# Fitting a nanobody to a small helical target

A glutamate projects from a helix of our target, a charged side chain with leucines for neighbors. The target is a DUF1127 domain-containing protein from Rhodobacterales, and our binder is a nanobody of 124 residues.

Here is the target: MAQVINFPSATTTSGFGHGLFSAIARAVADYRLFLRTLTELRALNDRELRDLGISRYSIREIAYDSVYGR

And here is the starting design: QVQLQESGGGLEQAGDSLRLSCAASGLTGDVLLMGWFRQAPGKEREFVAYILGERGSMYYTNSVKGRFTISRDNAKNTVYLQMNSLKPEDTAVYYCARRDYGSTPNDDGNNFYWGQGTQVTVSS

Backbone model:
């Protein structure tokens, strides 16, 4: 059963709905990390990308794999 | 102050193994990338292997795939490079390097923190 609400405390150890809430929270965190990683890799200049063996055309795939990879 | 300390370099014979370690200290940021680069005499520096992101995706240059293995200990901010089946072509100074999320170029234009380097020499 999903938990609709937090309780007022920062600690949500009540347990009900915890698995679903944790899965959603993890998905949001992963997506934000993907966007941060994408931004960082796109900020690298051509020399830095060459040094890492990264094509600028592969940056999105690399960022995606770094967060979601399997 | 960020410090990267490499260890484990040395002289080996072809076919032997060697393990490098690099410990980072003075850092509190989230690591984007940490790994190993090498520079042979008269050549440009090239990446050897690095770990990218929090999940730790591993990347290897083609000439070391299947022979070298990178790993890390997140609790110790340390990366390791296990170098098996060494070849004379692996002879180089090996540098540890790290970049954190949110890094900006410092005054010298360097987006990475670099260690001092450790010499690896492989004889036939």
């Amino acid at each position: 059963m999903a938990q609709v609400i937090n309780f007022p405390s920062a600690t949500t150890t009540s347990g009900f709905g915890h698995g679903l809430f944790s899965a959603i929270a993890r998905a949001v965190a992963d997506y934000r990390l993907f966007l941060r990683t994408l931004t960082e890799l796109r900020a690298l200049n051509d020399r830095e990308l060459r040094d890492l063996g990264i094509s600028r055309y592969s940056i999105r795939e690399i960022a995606y794999d770094s967060v979601y990879g399997r | 102050q960020v410090q990267l300390q490499e260890s484990g370099g040395g002289l080996e014979q072809a076919g032997d193994s060697l393990r490098l370690s690099c410990a980072a200290s003075g850092l509190t940021g989230d690591v984007l990338l940490m790994g190993w680069f090498r520079q042979a005499p008269g050549k440009e520096r090239e990446f050897v292997a690095y770990i990218l992101g929090e999940r730790g995706s591993m990347y290897y240059t083609n000439s070391v795939k299947g022979r070298f293995t990178i790993s890390r200990d997140n609790a110790k901010n340390t990366v390791y490079l296990q170098m098996n089946s060494l070849k004379p072509e692996d002879t180089a100074v090996y540098y540890c390097a790290r970049r954190d999320y949110g890094s900006t170029p410092n005054d010298d234009g360097n987006n990475f923190y670099w260690g001092q380097g450790t010499q690896v020499t492989v004889s036939s």

Every structure and binding change we discuss is a computational prediction, not an observation.

That glutamate is target E40, and at the outset the binder meets it with L32 from the CDR1 loop and R99, Y101 and G102 from CDR3. Both chains have a D30, an L33 and an L52, so I always say when residues belong to the target. Each mutant is built on the best design so far, the incumbent.

## 1. L32M, L52T, R99L and G102M

L32 rests on target E40, R99 forms a salt bridge to it, and G102 reaches it with a backbone hydrogen bond. In CDR2, L52 lies against target L41 and S66. The prediction for all four mutations together: a worse binder.

No reliable pose emerges, so contacts cannot tell us which mutation is responsible. We keep the starting design.

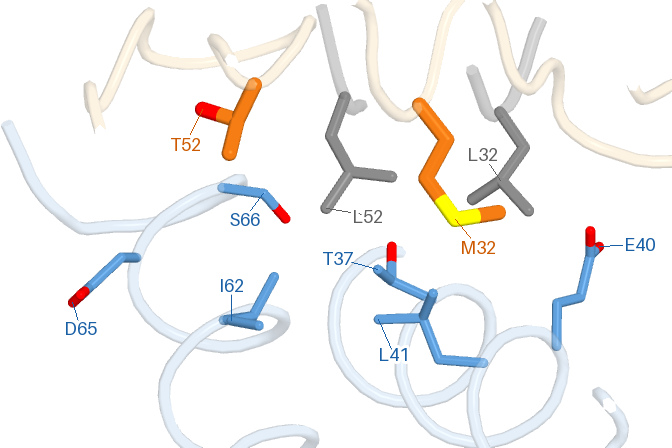
L32M and L52T near target E40, L41 and S66, with old side chains in gray, new ones in orange and target residues in blue. Here and below, any dashes link polar atoms that lie close in one sampled model; only those that persist from model to model count as bonds in the text.

## 2. N110S

N110, in CDR3, has no lasting contact with the target. Versus the incumbent, the N110S mutant is predicted to be the stronger binder, and we carry it forward.

The serine only grazes target E48, but N111 and F112 now settle on target L44, and framework E44 pairs with target R50. Some CDR2 contacts with target D65 and S66 go. The benefit may be indirect, with a smaller residue letting its neighbors sit closer.

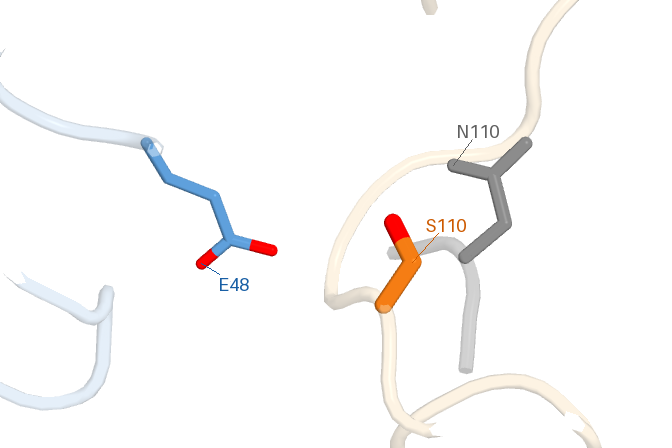
N110S beside target E48.

## 3. Y101F and S110R

Y101 lies across target L33, R36, T37 and E40 and hydrogen-bonds to that threonine, while S110 brushes target E48. The computed effect of the pair on binding is detrimental.

Phenylalanine keeps the packing but loses the hydrogen bond, and the arginine finds no steady partner. R99 also switches from target E40 to target E48. The missing hydroxyl is a plausible cause, although we cannot separate it from S110R.

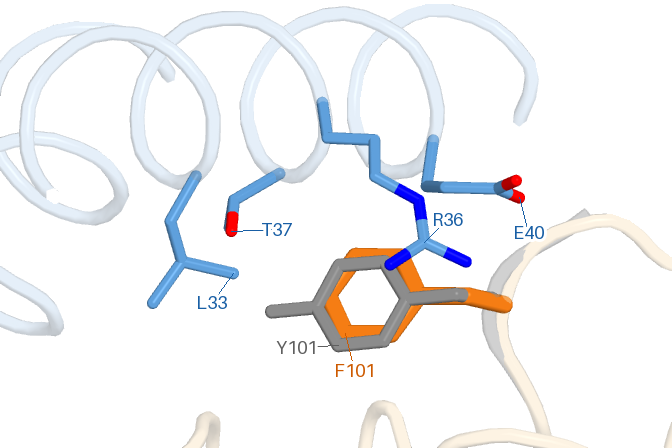
Y101F against target L33, R36, T37 and E40.

## 4. L52Q, R55Y, R99I and S110V

In CDR2, L52 touches target S66, and R55 hydrogen-bonds to the backbone of target V67 and G69. R99 pairs with target E40, and S110 skims target E48. If these mutations go ahead, the incumbent is expected to remain the better binder by far.

The mutant cannot be placed with confidence. Making a hydrophobic contact polar while removing a salt bridge could be costly, but that is inference.

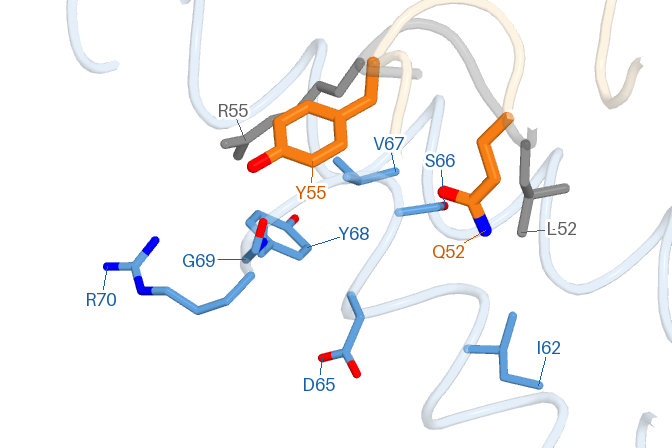
R55Y and L52Q, laid onto the earlier design's pose, near target S66, V67 and G69.

## 5. L33P

The binder's L33, in CDR1, presses against target L52. Proline here is predicted to weaken binding greatly.

We get no dependable pose to inspect. Proline lacks leucine's reach, restricts the backbone and removes an amide hydrogen, so it may spoil both the contact and the local fold.

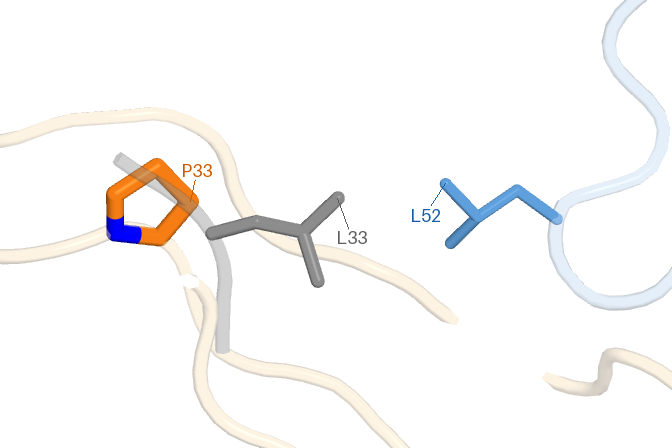
L33P, laid onto the earlier design's pose, beside target L52.

## 6. S57L

S57, in CDR2, makes only glancing contact with target D65 and S66. Leucine in its place: essentially no change in predicted binding.

The larger side chain does pack against both residues, while the salt bridge from E44 to target R50 disappears. Perhaps the gain and the loss cancel. The incumbent stays.

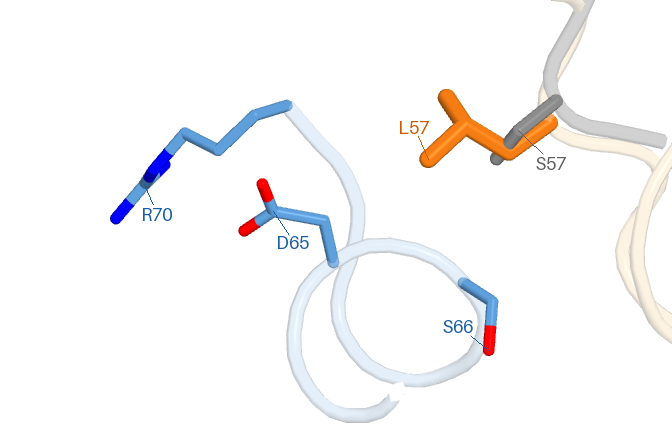
S57L near target D65, S66 and R70.

## 7. R55I, D100R, G102Q and N111Y

R55 holds the backbone of target V67 and G69. In CDR3, D100 grazes target E40, G102 hydrogen-bonds to it, and N111 bonds to target E48. Against the incumbent, this mutant is predicted to be much the weaker binder.

Its pose is uncertain. Several polar contacts are put at risk at once, and we cannot single out a cause.

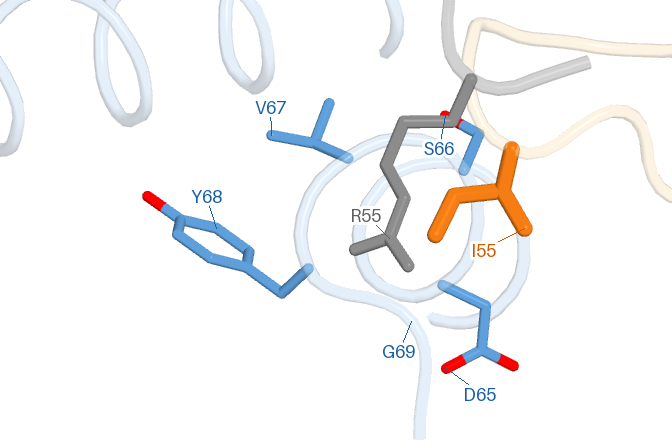
R55I near target S66, V67 and G69.

## 8. F112N

F112, in CDR3, covers target L44, E48 and L52. The modelled effect of asparagine on binding is unfavorable.

N112 makes no persistent contact, and the salt bridges to target E40 and R50 are lost, with R99 turning to target E48. A small amide is probably a poor substitute for an aromatic ring on this leucine-rich surface.

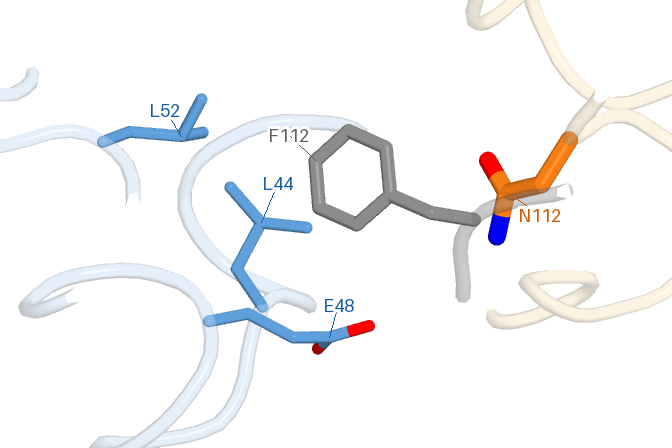
F112N facing target L44, E48 and L52.

## 9. R55Y and M58P

R55 leans on target V67 and bonds to the target backbone there, whereas M58, also in CDR2, has no regular partner. If this pair goes ahead, we expect the incumbent to be outperformed as a binder, so both mutations stay.

Y55 hydrogen-bonds to target D30 and spreads over target D30, L33 and V67, while P58 stays out of steady contact. Tyrosine seems suited to this mixed patch, with a ring for the nonpolar residues and a hydroxyl for the carboxylate. Still, proline may help by shaping the loop, and R55Y was also part of mutant 4, which fared badly.

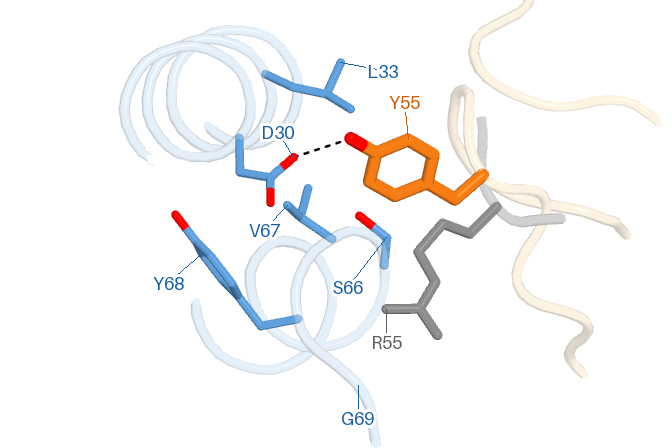
R55Y among target D30, L33 and V67.

## 10. L52F and R99H

L52 sits against target L41 and S66, and R99 pairs with target E40 while resting on target L44. Together, these mutations sharply weaken computed binding.

No convincing pose results. Phenylalanine may be too bulky here, or the shorter, mostly neutral histidine may be a poor replacement for arginine near the target's glutamates.

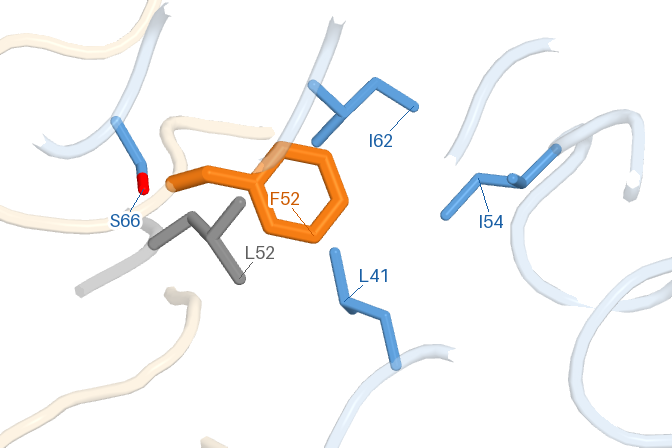
L52F near target L41, I54, I62 and S66.

## 11. E54L and G102H

E54, in CDR2, lies on target L33, and G102 engages target E40 through its backbone. The forecast for this pair: a better binder, and our new incumbent.

L54 keeps the contact with target L33, now leucine against leucine. H102 preserves the backbone bond and adds packing and a side-chain hydrogen bond to target E40, although S57 loosens from target S66. Either mutation could account for the gain.

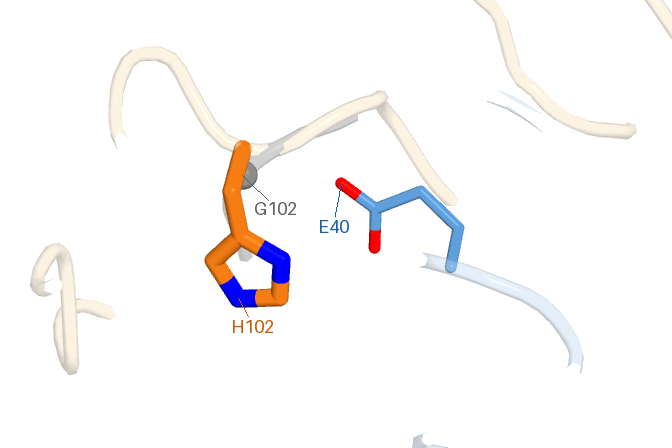
G102H beside target E40.

## 12. L52P, L54Y, Y55F and Y59R

These all fall in CDR2. L52 contacts target L41, L54 contacts target L33, Y55 bonds to target D30, and Y59 just reaches target I62. Compared with the incumbent, the mutant is modelled as a far weaker binder.

Y54 stays on target L33, but P52 moves to target S66, F55 leaves target D30 and L33, and R59 has no stable contact. Packing on target L52 and G53 also suffers. The proline and the lost hydroxyl may together reseat the loop.

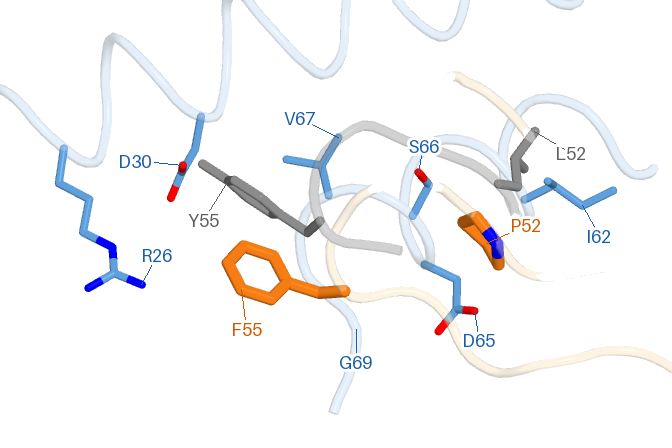
Y55F and L52P near target D30, S66, V67 and G69.

## 13. G53A

The binder's G53, in CDR2, lightly touches target S66. The predicted effect of adding a methyl group is detrimental to binding.

Alanine packs against target S66, and Y55 and G56 form backbone hydrogen bonds with that serine. Meanwhile L52 leaves target L41, and Y55 loses its bond to target D30 and its packing on target L33. Glycine apparently allows a loop shape whose contacts are worth more than the new ones.

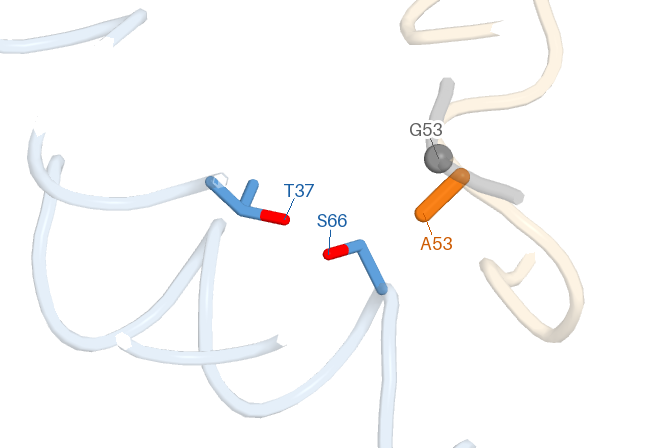
G53A with target T37 and S66.

## 14. S57L, Y59F, R99K and S103Y

S57 skims target D65 and S66, and Y59 skims target I62. R99 rests on target L44 and by now pairs with target E48, while S103, in CDR3, has no steady contact. With these mutations in place, the incumbent is predicted to be surpassed as a binder, and we adopt all four.

L57 packs against target D65 and S66, F59 against target I62, and F112 against target E48. K99 keeps target L44 without a salt bridge, and Y103 finds no partner. Closer CDR2 packing is a likely contributor, though S57L alone was neutral in an earlier design.

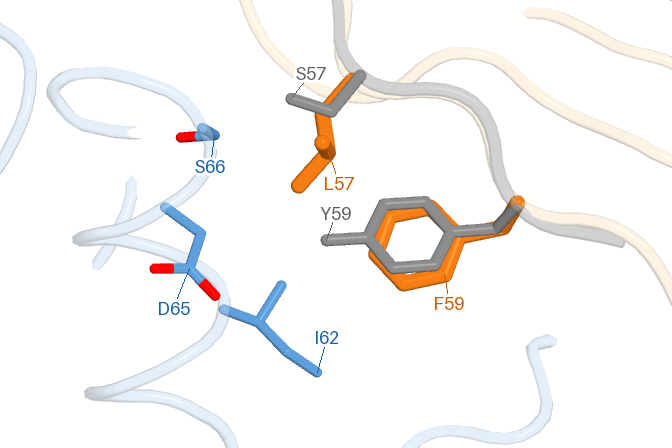
S57L and Y59F beside target I62, D65 and S66.

## 15. F59Y

F59 sits on target I62, and this mutation restores its hydroxyl. Doing so weakens predicted binding.

Tyrosine again scarcely reaches the isoleucine, and other contacts are unchanged. This isolates position 59 and supports a share of the credit for phenylalanine in mutant 14. Presumably the hydroxyl keeps the ring from settling on a nonpolar partner.

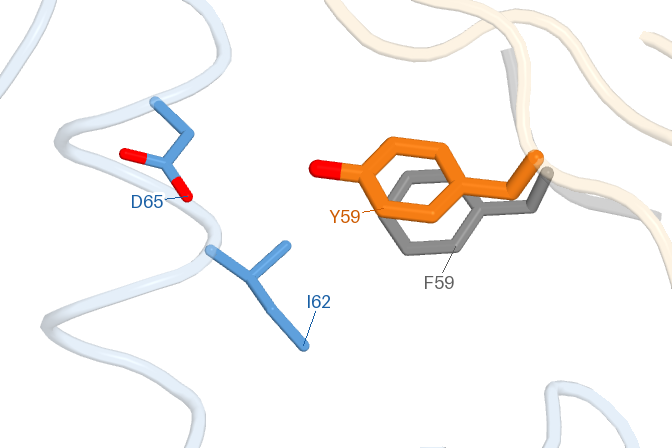
F59Y near target I62 and D65.

## 16. L52Y and Y55E

L52 rests on target L41, while Y55 spans target D30, L33 and V67. Versus the incumbent, this mutant is expected to be a much weaker binder.

Neither new side chain holds a contact. The pose shifts, and the binder's D30 loses its salt bridge to target R36. Glutamate may be repelled by target D30, and tyrosine may crowd position 52.

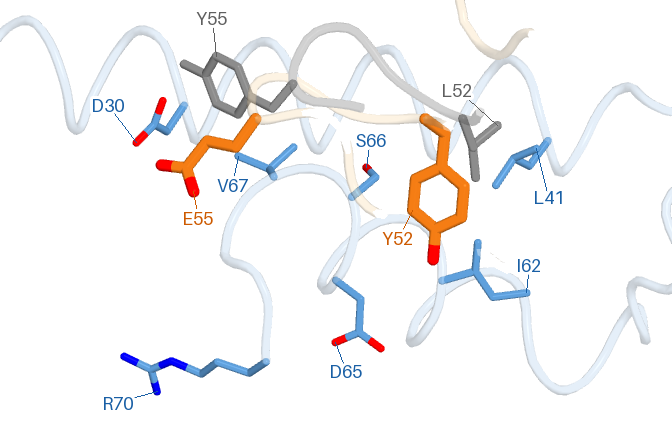
Y55E and L52Y near target D30, L41, S66 and V67.

## The resulting design

The best design overall is mutant 14, predicted to bind far better than the start. It carries E54L, R55Y, S57L, M58P, Y59F, R99K, G102H, S103Y and N110S.

Here is its sequence: QVQLQESGGGLEQAGDSLRLSCAASGLTGDVLLMGWFRQAPGKEREFVAYILGLYGLPFYTNSVKGRFTISRDNAKNTVYLQMNSLKPEDTAVYYCARKDYHYTPNDDGSNFYWGQGTQVTVSS

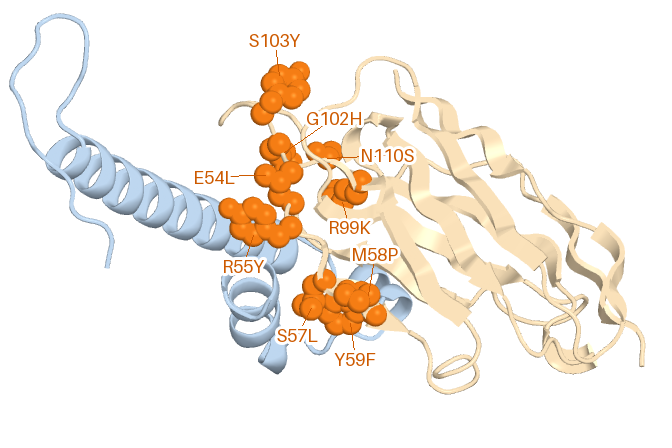
The whole final complex, with the target in pale blue, the binder in pale orange and the side chains that differ from the start as orange spheres.

## What this target wants

The predictions favor nonpolar side chains over the target's leucines and isoleucine. L33, F37, F47 and Y50 gather on target L52. In CDR2, L52 meets target L41, L54 meets target L33, and F59 meets target I62. Single mutations support leucine over proline at 33, glycine over alanine at 53, phenylalanine over tyrosine at 59, serine over asparagine at 110, and phenylalanine over asparagine at 112.

At polar spots, the predictions favor rings that both pack and hydrogen-bond: Y55 for target D30, Y101 for target T37 and H102 for target E40, although that evidence comes from combined mutations. The binder's D30 supplies a charge partner for target R36. Position 99 seems to suit a long, basic side chain lying on target L44, even without a salt bridge.

Be wary of an acid at 55, and of replacing the binder's L52: every mutant that does so is predicted to bind worse, though each carries other changes too. Finally, avoid adding bulk at 53, where even a methyl group draws the modelled loop away from target D30, L33 and L41.